# Antibody Fv design against the AWN CUB domain

The target was the CUB domain of carbohydrate-binding protein AWN from Sus scrofa.

Target sequence: CGGVLRDPPGKIFNSDGPQKDCVWTIKVKPHFHVVLAIPPLNLSCGKEYVELLDGPPGSEIIGKICGGISLVFRSSSNIATIKYLRTSGQRASPFHIYYYAD

Starting Fv, numbered sequentially along each chain: VH: EVQLVQSGAEVKKPGASVKVSCKASGYSSRGVVLHWVRQAPGQGLEWIGGILIPIDYPKYRRKFQGRVTMTADTSTSTVYMELSSLRSEDTAVYYCTRASYKNLWNYFDYWGQGTLVTVSS VL: DVQVTQSPSSLSASVGDRVTITCRSSQSLLDDNGNNYFSWYLHKPGKAPQLLIYGASKRASGVPDRFSGSGSGTDFTLTISSLQPEDFATYYCLQLLNEEATFGQGTKVEIK

This is the structural model for those sequences.
């Protein structure tokens, strides 16, 4: 799970596996922005969540989500990062997040 | 700057359909989530559904499932809501609204001006 | 399904009064990160709704300081510290935790 993604448009898929934390970094061409299209997440709140970062890993966290209605996020630069985190023993909920250059 | 401009008022007979448009300007429409909320006379606000435009992913309140269709035309930055099999209780002002993207909290920050739909014999 | 119950359904008040409006959710809207999936709106006849408070307590841009939100989890309060003439309106709370958004029934604030 995780990795660096450079070929928009595309999607990430989260599934159950051995890793507790997954990190996807989306990089698009300079002068473009990353757009994330996020269908409703049905995660186990309190046990798993998604962090969205405006930039590479280590950047400001702009949101932590486990549910809600559909969301769109547009990065300020050409890089955005998605982190999936869960507690030990929690099965990973499957989900997709879609990414585009804008 | 950000604007949501809706189509004009409609008068329909019971059993007909209505299609309301909502045109976005002042931001890119590619990565937009738009929602529809209505208010019938003497009633509160009622969420109808929303559409995640880039992947054509509509989600409707269960009450409206089967009667409502939301679609998007990204070339014109316009979203449509179609409500079929109209009844008198569907008389309402229909609003489109945008889910905020700045801090990923689910809330509606910009609203269209509203479209009155009247269903009468 | 998450339900929100708003009270009172209406109230009469004078300019300068402190007004409180409450909402109770059928399930907690709070996540581990301290975020409440909850917001407050103002609605006047003939106008579109207007966002007042998001995240239970965060004032939206351009909203006067007299509006404040408090509470967390299942119990939420909107307070208007000193009611102004432009504040006579209907107020709605909104939960956004699950796949469906749910408004409260509304609280009509009328001039006394």
């Amino acid at each position: 799970c995780g990795g660096v993604l450079r070929d928009p448009p595309g999607k990430i898929f989260n599934s159950d596996g051995p890793q507790k934390d997954c990190v996807w970094t989306i990089k698009v061409k300079p002068h473009f922005h990353v757009v994330l299209a996020i269908p409703p997440l049905n995660l186990s709140c309190g046990k798993e969540y998604v962090e969205l970062l405006d930039g590479p890993p280590g950047s400001e966290i702009i949101g932590k989500i486990c549910g809600g209605i559909s969301l769109v996020f547009r990065s300020s630069s050409n890089i955005a990062t998605i982190k999936y985190l869960r507690t030990s023993g929690q099965r990973a909920s499957p989900f997709h997040i879609y990414y585009y250059a804008d | 700057e950000v604007q949501l401009v809706q189509s004009g008022a409609e008068v329909k007979k019971p059993g007909a359909s209505v299609k309301v448009s909502c045109k976005a300007s002042g931001y890119s429409s590619r990565g937009v989530v738009l929602h529809w909320v209505r208010q019938a006379p003497g009633q509160g606000l009622e969420w109808i559904g929303g559409i995640l435009i880039p992947i054509d992913y509509p989600k409707y309140r269960r009450k409206f499932q089967g009667r409502v269709t939301m679609t998007a035309d990204t070339s014109t930055s316009t979203v449509y809501m179609e409500l079929s099999s109209l009844r008198s209780e569907d008389t309402a002002v229909y609003y489109c609204t945008r889910a905020s993207y700045k801090n990923l909290w689910n809330y509606f920050d910009y609203w269209g001006q509203g479209t009155l739909v009247t269903v009468s014999s | 399904d998450v339900q929100v119950t708003q009270s009172p359904s209406s109230l009469s008040a004078s300019v300068g009064d402190r007004v409180t409006i409450t909402c109770r959710s059928s399930q907690s809207l709070l996540d581990d990160n301290g975020n409440n999936y909850f917001s407050w709106y103002l609605h006047k006849p003939g106008k579109a709704p207007q966002l007042l408070i998001y995240g239970a307590s965060k004032r939206a841009s351009g909203v006067p300081d007299r509006f404040s939100g408090s509470g967390s989890g299942t119990d939420f309060t909107l307070t208007i510290s000193s009611l102004q003439p432009e504040d006579f309106a209907t107020y709605y709370c909104l939960q956004l935790l699950n796949e469906e958004a749910t408004f409260g029934q509304g609280t009509k604030v009328e001039i006394k």

All structures and binding effects here were computed, and confirming them would take experiments.

## The CDR1 loops and VH CDR3

The first variant was VH H35F with VL N33V, which left predicted binding about the same. VH F35 lay against target I69, as the histidine had. VL V33 kept target K64 and added Y49, while VL D32 and VL N35 gained hydrogen bonds to the target backbone. These extra contacts brought no evident benefit, and the starting design remained the baseline.

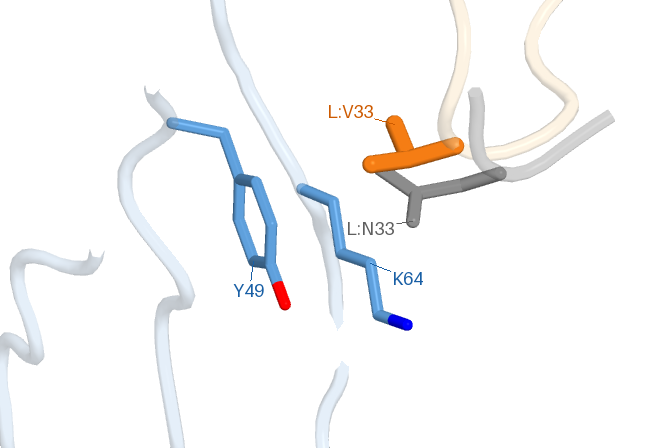
VL N33V beside target Y49 and K64, with the old side chain gray, the new one orange and target residues blue. These views use one predicted model apiece and draw its polar contacts as dashes; the discussion ignores those that don't recur across predictions.

Introduced into this binder, VL N33E/E99V was a large setback for predicted binding. The original residues had touched target K64 and P40, respectively, but the variant could not be placed reliably on the target. Its contacts therefore offered no explanation, and neither change could be blamed alone.

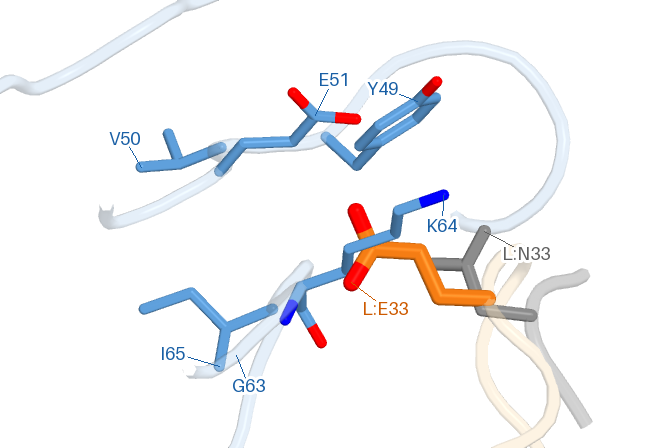
VL N33E laid onto the earlier design's pose, near target Y49, V50, E51 and G63 to I65.

With VH L104F present, the binder's modelled hold on the target tightened. The leucine had rested on target G63, whereas the phenylalanine found no consistent partner. New contacts appeared elsewhere: VH P54 with target V72, VH N106 with target L71, and VL Y37 with target C66. The ring may have helped indirectly, by altering how the loops settled. This variant became the baseline.

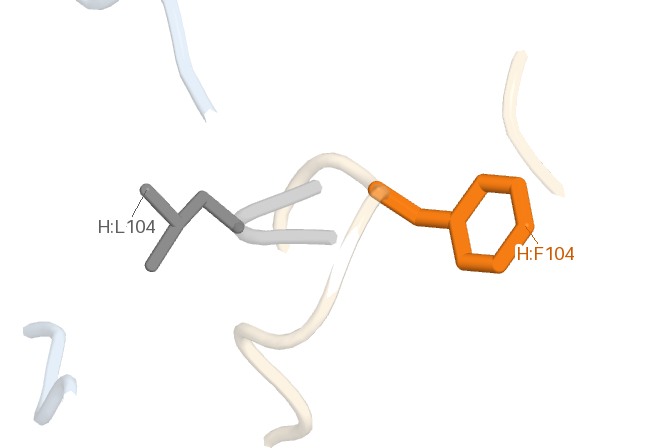
VH L104F, with the old binder laid onto the new pose and no target residue near enough to draw.

The prediction for VL N33Y placed it far below the baseline. Where asparagine had met only target K64, tyrosine also reached I61 and G63, and VL D32 gained a salt bridge to target K64. However, VH N106 lost target L71 and its hydrogen bond to the I69 backbone, and VH F108 lost target I69. The bulky ring possibly gained its contacts at the expense of this more valuable hydrophobic patch.

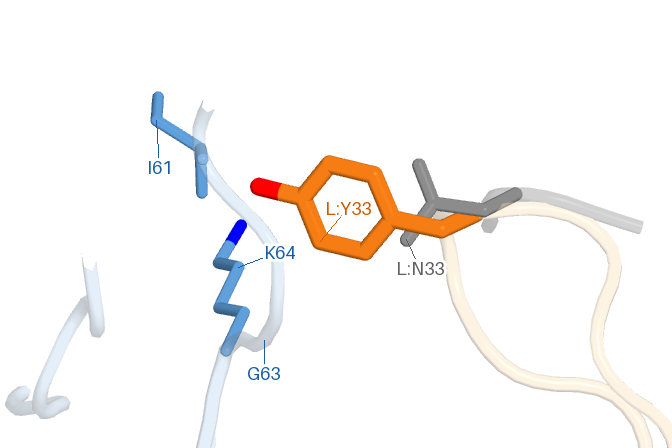
VL N33Y near target I61, G63 and K64, with the old binder laid onto the new pose.

Once VH G31Y was in the sequence, predicted affinity was higher. Glycine had only grazed target V72, but tyrosine lay against target V35, Y100 and D102. Covering this strand surface with a ring apparently outweighed several losses, including the contact of VH H35 with target I69. The change joined VH L104F in the baseline.

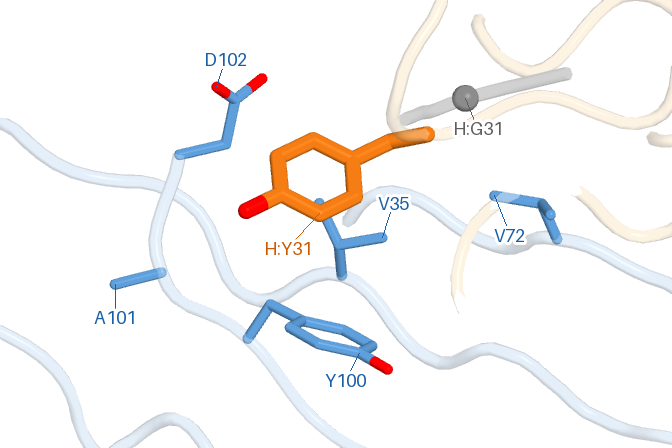
VH G31Y with target V35, V72, Y100, A101 and D102.

The VL D32E variant showed essentially unchanged predicted binding. Aspartate had leaned on target K64, and the longer glutamate instead hydrogen-bonded to the backbone of target G46. VH F104 also picked up target L52 and L71. Either acid seemed acceptable here, and the baseline kept aspartate.

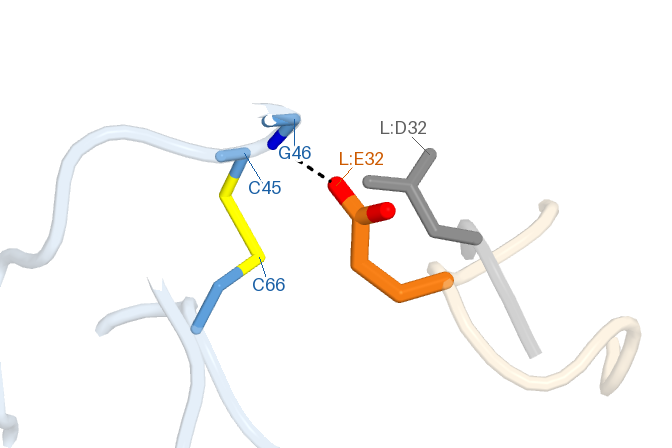
VL D32E near target C45, G46 and C66, with the old binder laid onto the new pose.

## Across the VH loops

Next came VH P54A/F104K, which badly hurt predicted binding. Proline had touched target A37 and Y100, and alanine kept only Y100. VH F104 by now sat against target I62, whereas lysine merely brushed I62 and G63. Losing the rigid proline or bringing a charge to a nonpolar surface could each have been costly, but the variant did not separate the two.

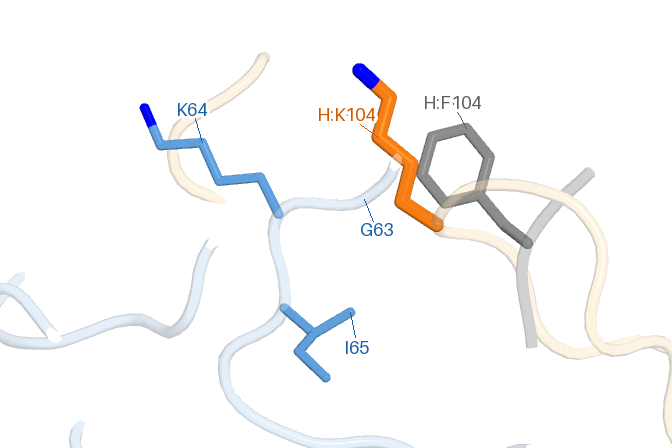
VH F104K near target G63, K64 and I65, with the old binder laid onto the new pose.

Introduced into the baseline, VH Y31F/W105Q was neutral for predicted binding. Phenylalanine retained target V35, Y100 and D102, suggesting that the ring mattered more than the hydroxyl. Glutamine gave up the tryptophan's contact with target L71, while VH Y101 gained target G63 and a hydrogen bond to the K64 backbone, perhaps in compensation. Neither change was kept.

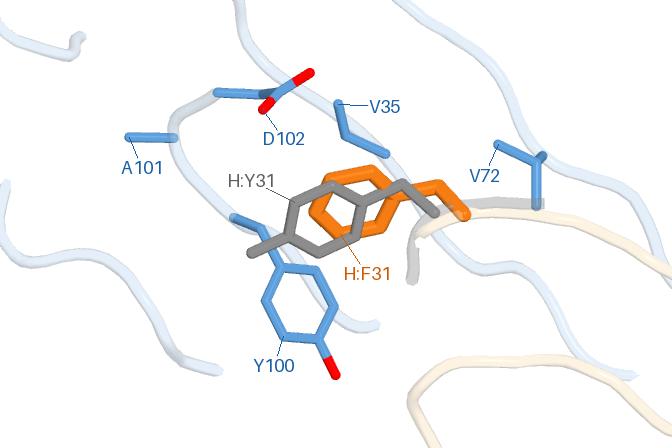
VH Y31F with target V35, V72, Y100, A101 and D102.

With VH I55F present, the modelled hold loosened sharply. Isoleucine had spanned target P39 and Y98. Phenylalanine met Y98 and Y100 instead, and neighbouring VH P54 lost target A37. Although aromatic rings often pair well, this one probably disturbed a snug fit that the smaller, branched side chain allowed.

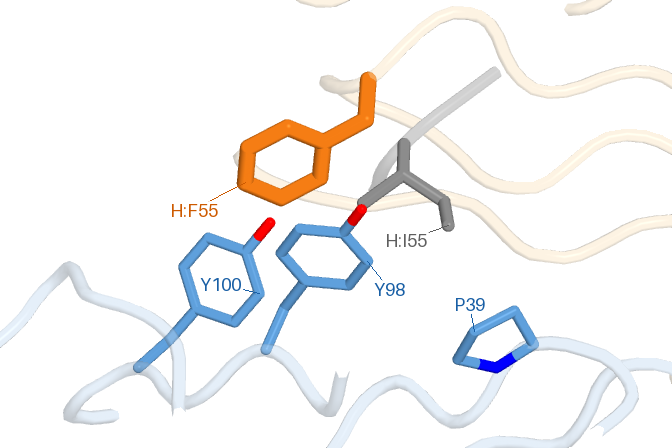
VH I55F with target P39, Y98 and Y100.

The prediction for VH V33F with VL E99S placed the pair far below the baseline. VH V33 had touched target L71, and the ring moved to I69 and S70. VL S99 met target P40, whereas the glutamate had skimmed G68 and I69. Meanwhile VH L52 lost target P39 and VH P54 lost target A37. The ring may have crowded VH CDR2 away, though the serine could also have contributed.

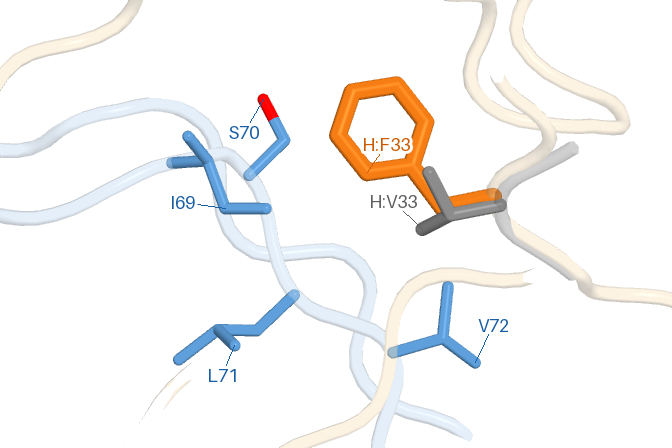
VH V33F with target I69, S70, L71 and V72.

Once VH Y101F/N103R was in the sequence, computed affinity was higher. VH Y101 had lain against target R74, but phenylalanine settled among target L52, I62, L71 and F73, a nonpolar cluster plausibly easier to enter without a hydroxyl. VH N103 had lacked a stable partner, whereas arginine formed a salt bridge with target E60 and touched I62. VH F104 also gained a main-chain hydrogen bond with target I62. Both changes entered the baseline, their separate contributions unknown.

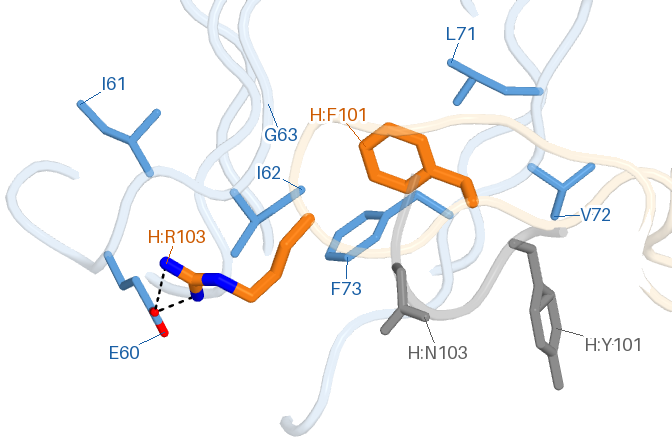
VH Y101F/N103R near target E60 to G63 and L71 to F73, with the old binder laid onto the new pose.

The VH Y31L variant showed much poorer predicted binding. Leucine held none of the tyrosine's contacts with target V35, Y100 and D102, and the Fv adopted a different pose. Taken with the glycine and phenylalanine results, this suggested that the site favored a flat aromatic ring and that hydrophobicity alone was not enough.

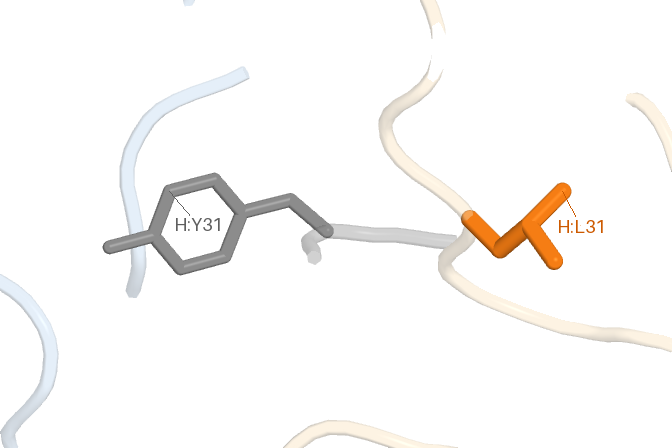
VH Y31L, with the old binder laid onto the new pose and no target residue near enough to draw.

## Around the target's G67 to S70 loop

In VL CDR3, L97F made no real difference to predicted binding and was not kept. Leucine had shared a main-chain hydrogen bond with target G68, which phenylalanine only brushed, and VH I55 regained target P39. The larger side chain apparently found nothing useful to cover.

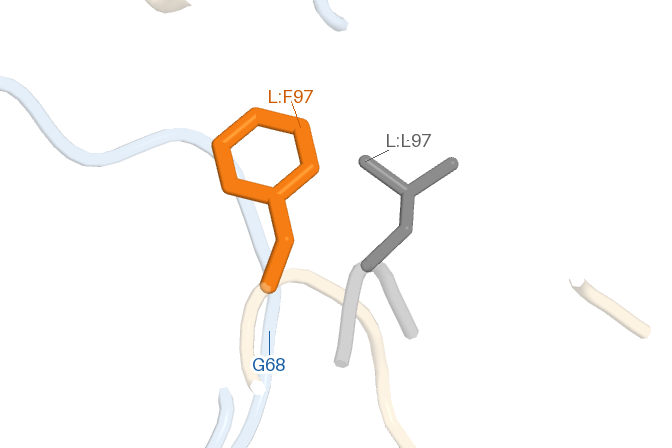
VL L97F beside target G68.

Introduced together, VH V33Y and VL D32K were a severe setback for predicted binding. The valine had rested on target S70 and L71, and the aspartate had hydrogen-bonded to the backbone of target G46. No trustworthy pose emerged for the variant, so crowding by the tyrosine and repulsion between the lysine and target K64 both remained conjectures.

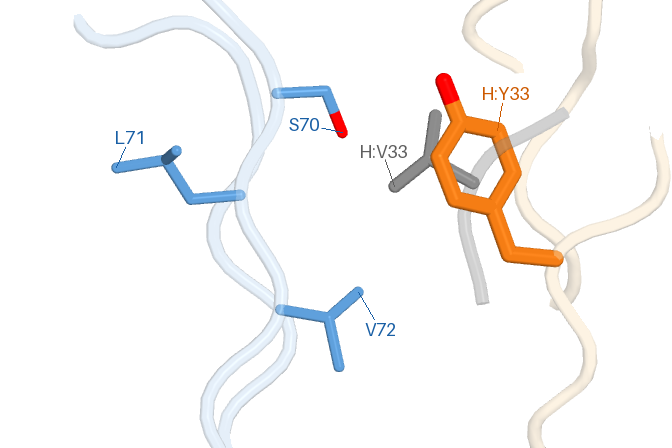
VH V33Y with target S70, L71 and V72.

With VL L97Q present, the modelled hold stayed about the same, and the baseline stood. Like phenylalanine, glutamine exchanged the hydrogen bond to target G68 for a glancing contact, and VH I55 again reached target P39. Similar results for aliphatic, aromatic and polar residues implied that this side chain mattered little.

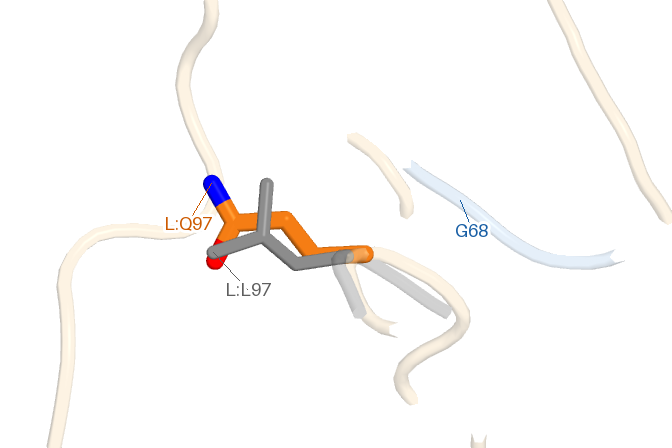
VL L97Q beside target G68.

The prediction for VL D32E/E99D placed it level with the baseline. VL E32 lost the hydrogen bond to target G46 and only skimmed Y49, K64 and C66. VL D99 kept target P40 but lost the hydrogen bond to N42, and it took over the main-chain bond to target G68 from VL L97. Both changes preserved charge, which may be why they were tolerated. Neither was carried forward.

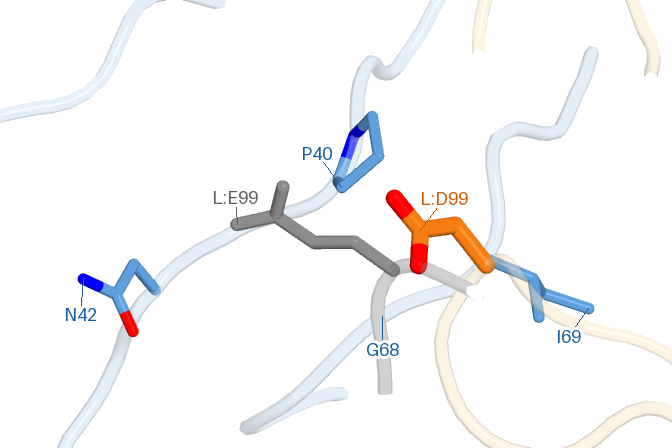
VL E99D with target P40, N42, G68 and I69.

Once VL Y37A was in the sequence, expected affinity was about unchanged. Tyrosine had made only light contact with target K64 and I65, and alanine made no lasting contact. VL D32 gained target C66, while VH F101 lost target L52 and I62. The ring at VL 37 seemed dispensable, though the baseline retained it.

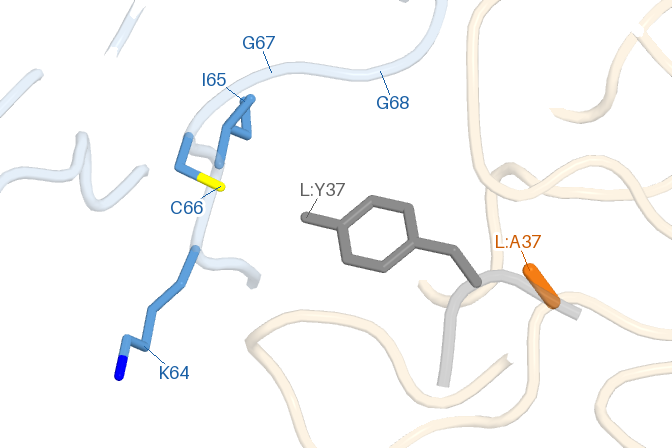
VL Y37A with target K64 to G68.

The VH N106F variant showed poorer predicted binding. Asparagine had touched only target I69, and phenylalanine added G68 and L71. However, VH P54 lost target A37 and its backbone hydrogen bond to target Y100, and VH F101 lost target L52. The added bulk may have levered the other contacts out of place.

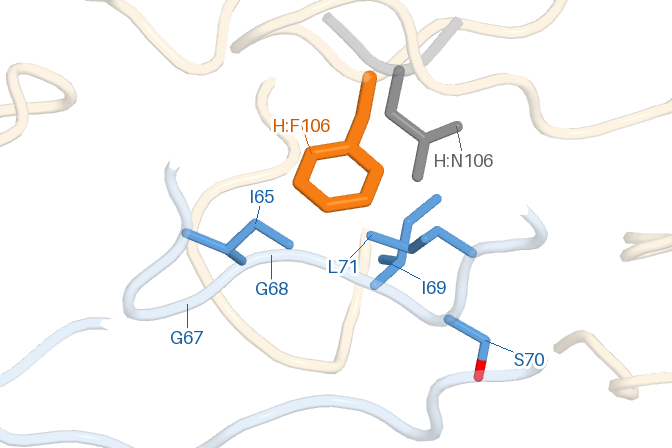
VH N106F with target I65 and G67 to L71.

## The whole interface

The best design carried VH G31Y/Y101F/N103R/L104F with VL unchanged. It was predicted to bind far better than the start, and its interface was modelled with confidence.

Final sequence: VH: EVQLVQSGAEVKKPGASVKVSCKASGYSSRYVVLHWVRQAPGQGLEWIGGILIPIDYPKYRRKFQGRVTMTADTSTSTVYMELSSLRSEDTAVYYCTRASFKRFWNYFDYWGQGTLVTVSS VL: DVQVTQSPSSLSASVGDRVTITCRSSQSLLDDNGNNYFSWYLHKPGKAPQLLIYGASKRASGVPDRFSGSGSGTDFTLTISSLQPEDFATYYCLQLLNEEATFGQGTKVEIK

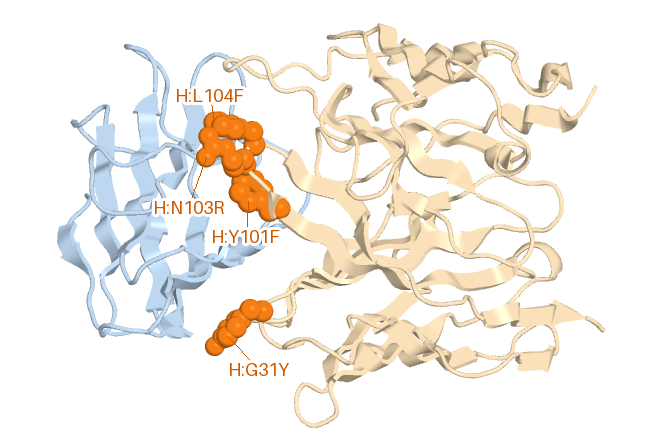
The final complex, with the target pale blue, the binder pale orange and side chains that differ from the start as orange spheres.

The predictions favored a largely hydrophobic interface led by VH. They preferred an aromatic ring at VH 31, against target V35, Y100 and D102. In VH CDR3 they favored F104 along target I61 to G63, together with the pairing of VH F101 in the cluster of target L52, I62, L71 and F73 and VH R103 at target E60. VH L52, P54, I55 and Y57 covered target A37 to P40, Y98 and Y100, and losing contacts there repeatedly accompanied poorer predicted binding.

VL offered more latitude at positions 37 and 97. Either acid served at VL 32 and 99, and variants lacking one of these acids fared badly, though each also carried a second change.

The predictions argued against aromatic replacements for VH I55, VH N106 and VL N33, even where a ring touched more of the target. On the weaker evidence of paired changes, they also favored keeping VH P54, avoiding lysine at VH 104, and leaving a small side chain at VH 33.